A binder for this site on the bacterial fluorescence recovery protein had to cover nonpolar side chains on a largely helical surface while accommodating the charged groups among them. Burying hydrocarbon is generally favorable, but taking water away from a charge is costly unless a polar partner replaces it.

Target sequence: MNEVEWSDTEKEIAKEAFNKAYVREVNNLIKEVRELANSISELNHLWQLHDFLSARRHEIDGKYDYRDSVLIFVFARLVNEGLLDIKELEGLNKDKLIKIAALARMQNFT

Starting nanobody (VHH): QVQLVETGGGLVQPGGSLRLSCTASGFTVRDSDMYWVRQAPGKGLEWLSGIIKGSSSTSYARSVKGRFTISRDNAKNTLYLQMNSLQPDDTAVYFCVKEEVSDDGEEVIFYWGQGTQVTVSS

All structures and effects on binding described here were computed, and none was measured in a laboratory. Residues are numbered sequentially along each chain, without an antibody numbering scheme.

In the starting model, the binder's CDR3 lay along the target helix from Lys94 to Met106, while binder Tyr35 and Trp47 met target Phe73. Each mutant was built on the best design so far, the incumbent, and compared with it.

The first mutant combined Asp33Thr in CDR1 with Ile52Arg in CDR2, and predicted affinity fell. Both original residues had rested against target Met1. Arg52 kept that contact and hydrogen-bonded to its backbone, while Thr33 had no stable partner. New framework salt bridges appeared, but binder Tyr35 lost its hydrogen bond to target Lys99 and binder Val108 left target Ala102, which may have outweighed them.

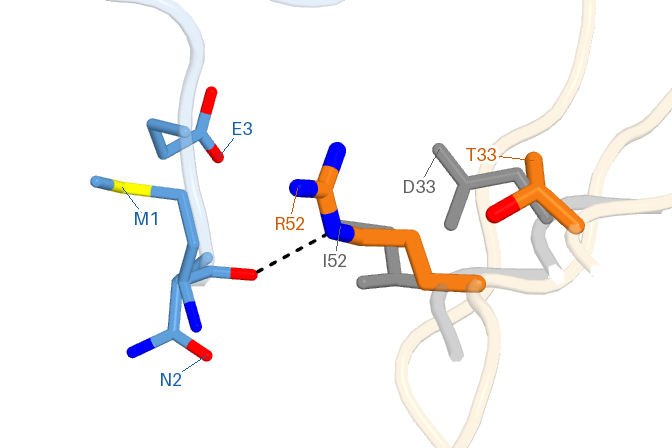
Ile52Arg and Asp33Thr near target Met1, Asn2 and Glu3, with old side chains gray, new ones orange and target residues blue. Each close-up shows one of several predicted models, with close polar atoms joined by dashes; the text follows the consensus of the predictions, so the two can differ.

Val108Ile, in CDR3, was predicted to be advantageous and was kept. Valine had touched target Ile98 and Ala102, and isoleucine also reached Lys99. The extra carbon probably filled the space along the helix better, although binder Asp33 lost contact with target Met1.

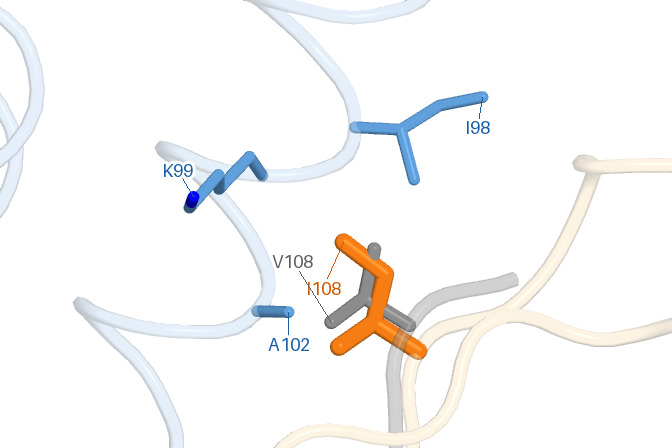
Val108Ile beside target Ile98, Lys99 and Ala102.

With Glu99Tyr, Ile108Phe and Phe110His together in CDR3, predicted binding was far weaker. The mutant could not be placed reliably on the target. It gave up the salt bridge from binder Glu99 to target Lys99, enlarged residue 108, and put a more polar ring where Phe110 had covered target Ala102, Leu103 and Met106. Any of these could have been responsible.

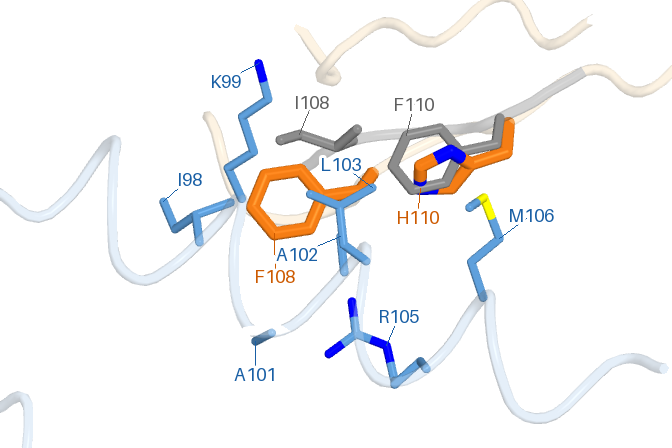
Ile108Phe and Phe110His laid onto the incumbent's pose, along target Ile98, Ala102, Leu103 and Met106.

The combination of Asp33Ile, Ile108Gln and Phe110Met was computed to be strongly unfavorable. No dependable binding geometry emerged. Binder Asp33 had only grazed target Lys99, so the likelier causes were a polar amide at 108 or the loss of the ring at 110, both facing nonpolar parts of the helix.

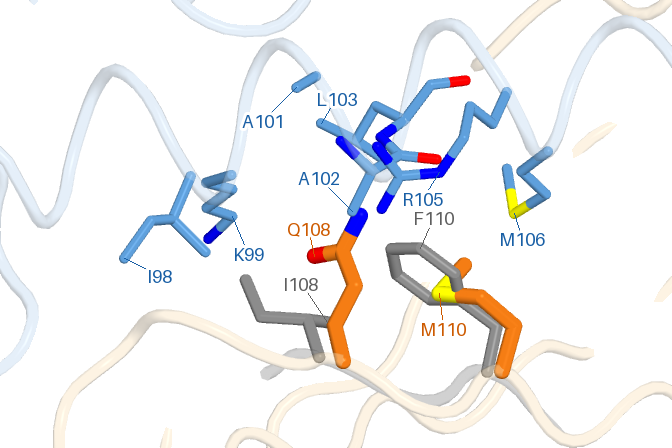
Ile108Gln and Phe110Met overlaid on the incumbent's pose, with target Ile98, Ala102, Leu103 and Met106.

Pairing Ser57Arg in CDR2 with Glu106Tyr in CDR3 made the modelled interaction weaker. Residue 57 went from brushing target Glu3 to lying against Asn2. Residue 106 traded a salt bridge with target Lys94 for only glancing contact with Lys94 and Ile98, plausibly a poor exchange.

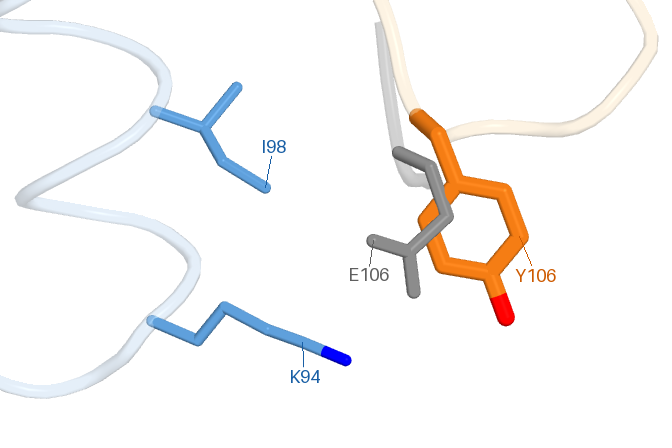
Glu106Tyr near target Lys94 and Ile98.

When Ser57Arg came with Ile52Tyr instead, predicted affinity rose, and both edits were carried forward. Arg57 now formed a salt bridge with target Glu3, while residue 52 shifted from the fringe of target Asn2 and Glu3 to that of Phe73. The charge pair may have helped, but this mutant did not separate the two edits.

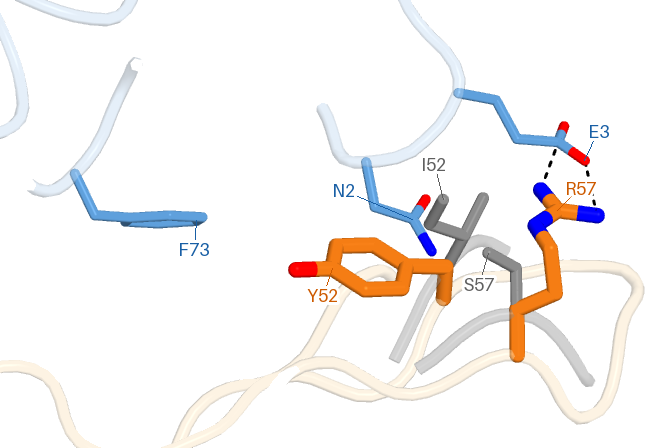
Ser57Arg and Ile52Tyr with target Asn2, Glu3 and Phe73.

Ser59Val, in CDR2, was predicted to be tolerated, with no clear change, so the incumbent stayed. Valine settled against target Ser69, which serine had hardly reached. Elsewhere, binder Asp33 paired with target Lys99 and binder Tyr52 met target Glu3, but the Arg57 salt bridge disappeared. Gains and losses may have cancelled.

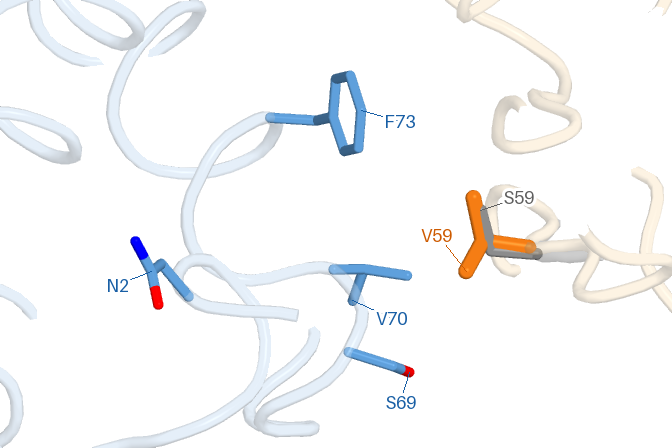
Ser59Val among target Asn2, Ser69, Val70 and Phe73.

A mutant carrying Tyr52Asn, Glu99Lys and Glu106Phe had much weaker predicted binding. Its position on the target was uncertain. The binder's glutamates had paired with target Lys99 and Lys94, so removing both and setting a positive charge opposite Lys99 probably spoiled the electrostatic match, though the edit at 52 may also have contributed.

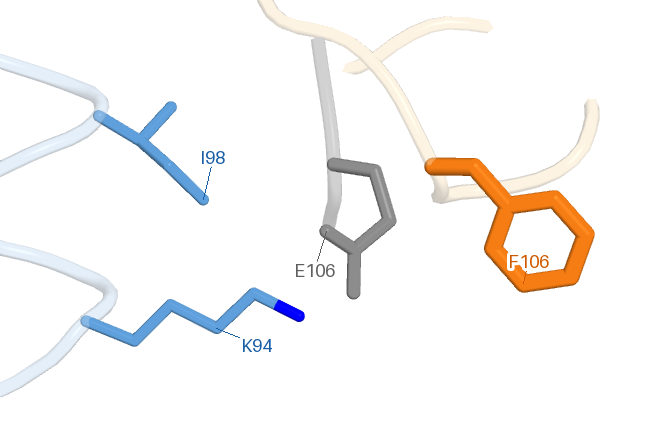
Glu106Phe laid onto the incumbent's pose, beside target Lys94 and Ile98.

Phe110Ile alone was predicted to be severely damaging. Phenylalanine had spanned target Ala102, Leu103 and Met106, and isoleucine gave no trustworthy complex. Nonpolar character was apparently not enough, as a smaller, branched side chain lacks the reach and flat face of the ring.

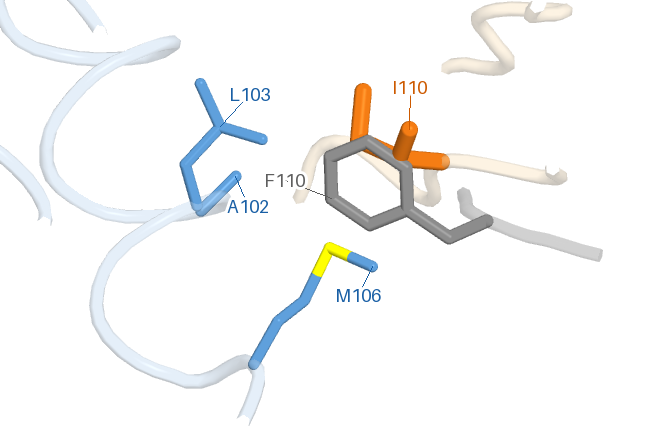
Phe110Ile with target Ala102, Leu103 and Met106.

After Tyr52Ser, predicted affinity fell sharply. Tyrosine had only skimmed target Phe73, serine held no lasting contact, and binder Arg57 gained packing and a backbone hydrogen bond with target Asn2. These contacts did not explain so large a loss.

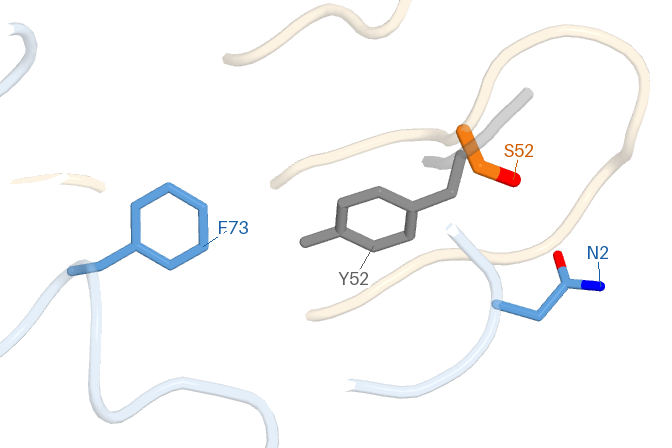
Tyr52Ser near target Asn2 and Phe73.

Tyr35Trp, in CDR1, was computed to be highly unfavorable. The larger ring kept target Phe73 and reached Leu103 and Met106, but the hydrogen bond to target Lys99 vanished, and binder Ile108 came away from target Ala102. New contacts, here and elsewhere, seemingly could not replace the lysine's polar partner and the original fit.

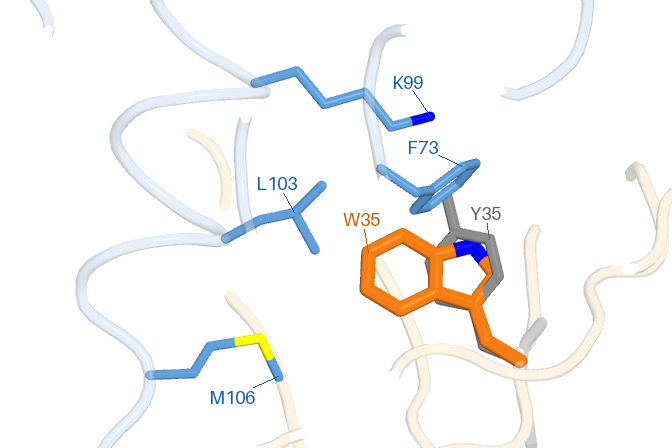
Tyr35Trp among target Phe73, Lys99, Leu103 and Met106.

With Tyr35Phe, Ser59Glu and Glu99Leu, the modelled interaction became far weaker. There was no reliable arrangement to inspect. The edits at 35 and 99 removed the hydroxyl and carboxylate that had served target Lys99, perhaps leaving its charge uncompensated, while Glu59 added a charge near target Ser69 and Val70.

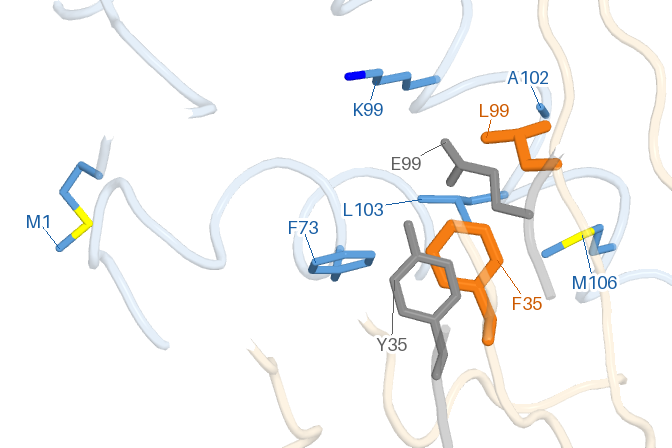
Tyr35Phe and Glu99Leu with target Phe73, Lys99, Leu103 and nearby residues.

Asp33Thr, Ser59Val and Glu106Tyr together made predicted binding stronger, and this mutant became the incumbent. Residue 33 had no persistent partner before or after, and Val59 rested on target Ser69. Tyr106 gave up the glutamate's salt bridge but this time lay against target Lys94 and Ile98, where a ring can cover the hydrocarbon of both. Better packing may have offset that loss and the loss of binder Arg57's bridge to target Glu3. Each edit had appeared earlier without a gain, suggesting that context mattered.

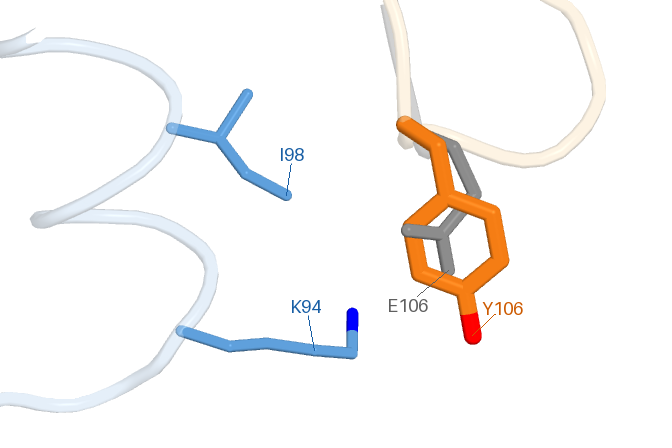
Glu106Tyr beside target Lys94 and Ile98.

The CDR2 pair Arg57Tyr and Val59Phe was predicted to be very damaging. Arg57 had been only marginally in touch with target Val4, and Val59 had sat against target Ser69. The rings may have crowded this edge, but the modelled complex was too uncertain to tell.

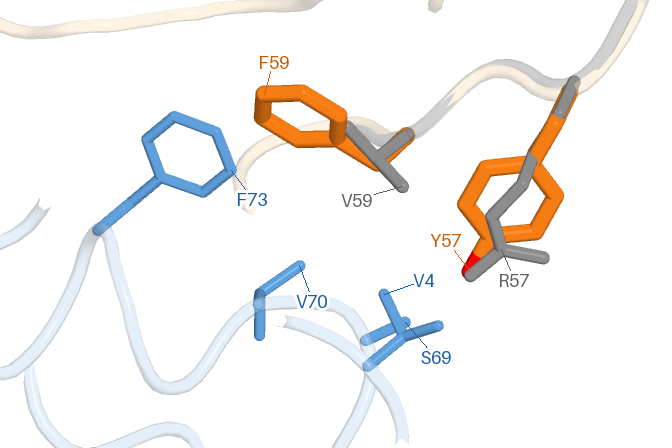
Val59Phe and Arg57Tyr superimposed on the incumbent's pose, near target Val4, Ser69, Val70 and Phe73.

Ile108Val restored the starting residue, and predicted affinity fell. Valine kept target Ala102 but no longer reached Ile98 or Lys99, supporting the inference that isoleucine's extra carbon improved the fit.

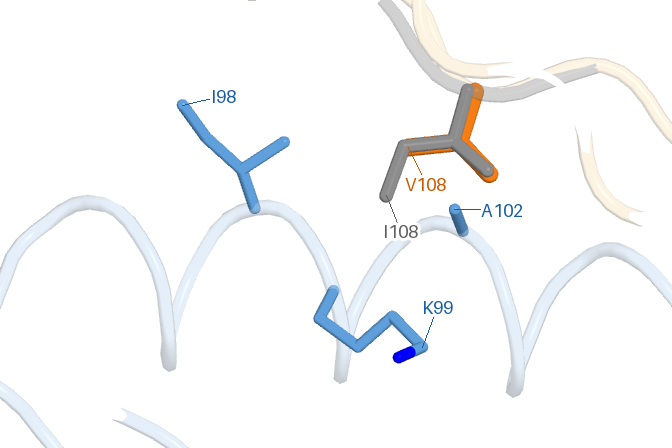
Ile108Val beside target Ile98, Lys99 and Ala102.

Tyr35Phe with Tyr52Phe gave much weaker predicted binding. In the incumbent, Tyr35 hydrogen-bonded to target Lys99, and Tyr52 by now both leaned on target Glu3 and hydrogen-bonded to it. Removing just the hydroxyls left no credible placement, which suggested that at least one of these bonds mattered.

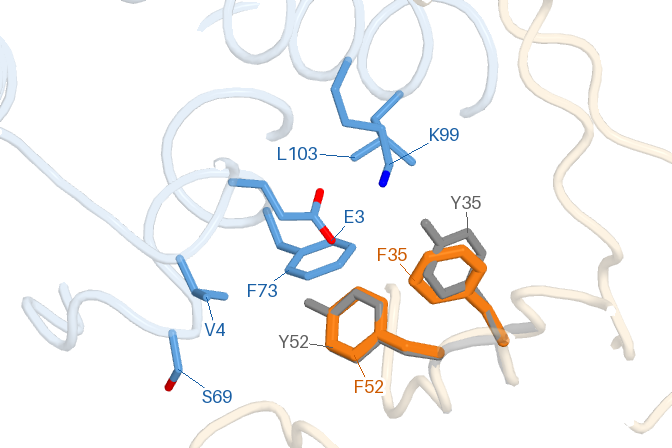
Tyr52Phe and Tyr35Phe laid onto the incumbent's pose, with target Glu3, Phe73, Lys99 and neighbors.

Tyr52Arg was computed to be strongly unfavorable. Arginine could in principle have paired with target Glu3, yet the binder found no well-defined position. Opposite charge was apparently no substitute for tyrosine's ring and hydroxyl.

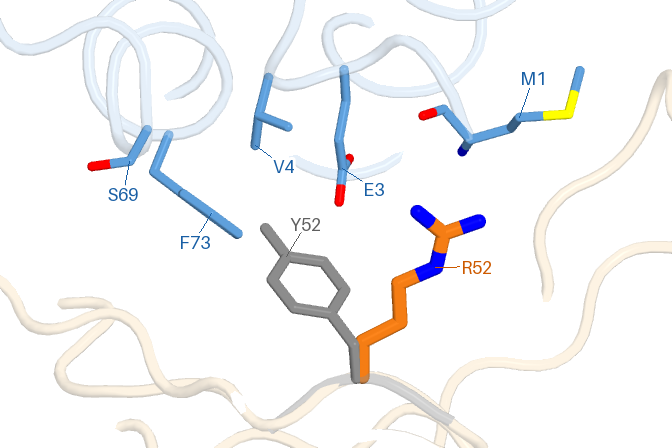
Tyr52Arg overlaid on the incumbent's pose, near target Met1, Glu3, Val4, Ser69 and Phe73.

The best design overall carried Asp33Thr, Ile52Tyr, Ser57Arg, Ser59Val, Glu106Tyr and Val108Ile. Its predicted binding was far stronger than that of the starting nanobody, and its interface was modelled with confidence.

Final sequence: QVQLVETGGGLVQPGGSLRLSCTASGFTVRDSTMYWVRQAPGKGLEWLSGIYKGSSRTVYARSVKGRFTISRDNAKNTLYLQMNSLQPDDTAVYFCVKEEVSDDGYEIIFYWGQGTQVTVSS

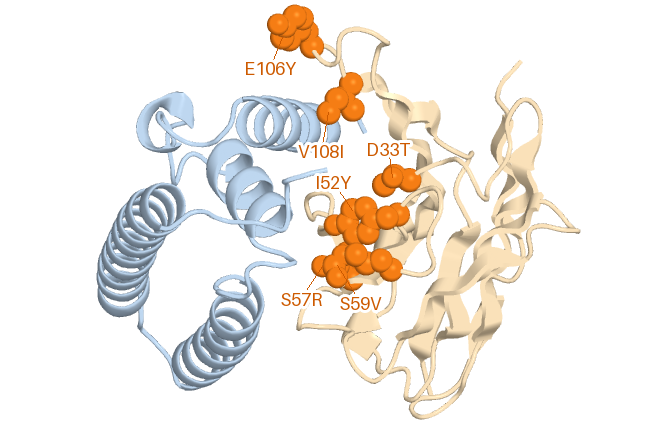
The whole final complex, with the target pale blue, the binder pale orange and the side chains that differ from the start as orange spheres.

Along the target helix, the predictions favored closely fitted nonpolar side chains: phenylalanine at binder position 110 over target Ala102, Leu103 and Met106, and isoleucine at 108 against target Ile98, Lys99 and Ala102. They also favored polar partners for the nearby charges, with binder Tyr35 and Glu99 at target Lys99 and binder Tyr52 at target Glu3, although Glu99 was never edited alone. Binder Val59 and Tyr106 were favored only as part of a combination. The unedited framework completed the modelled interface, notably Trp47 on target Val70 and Phe73, Arg62 paired with target Asp65, and Trp112 on target Met106.

On the binder, the predictions argued against giving up the phenyl ring at 110, shortening Ile108, enlarging Tyr35, replacing Tyr52, and combining edits that stripped target Lys99 of its polar partners.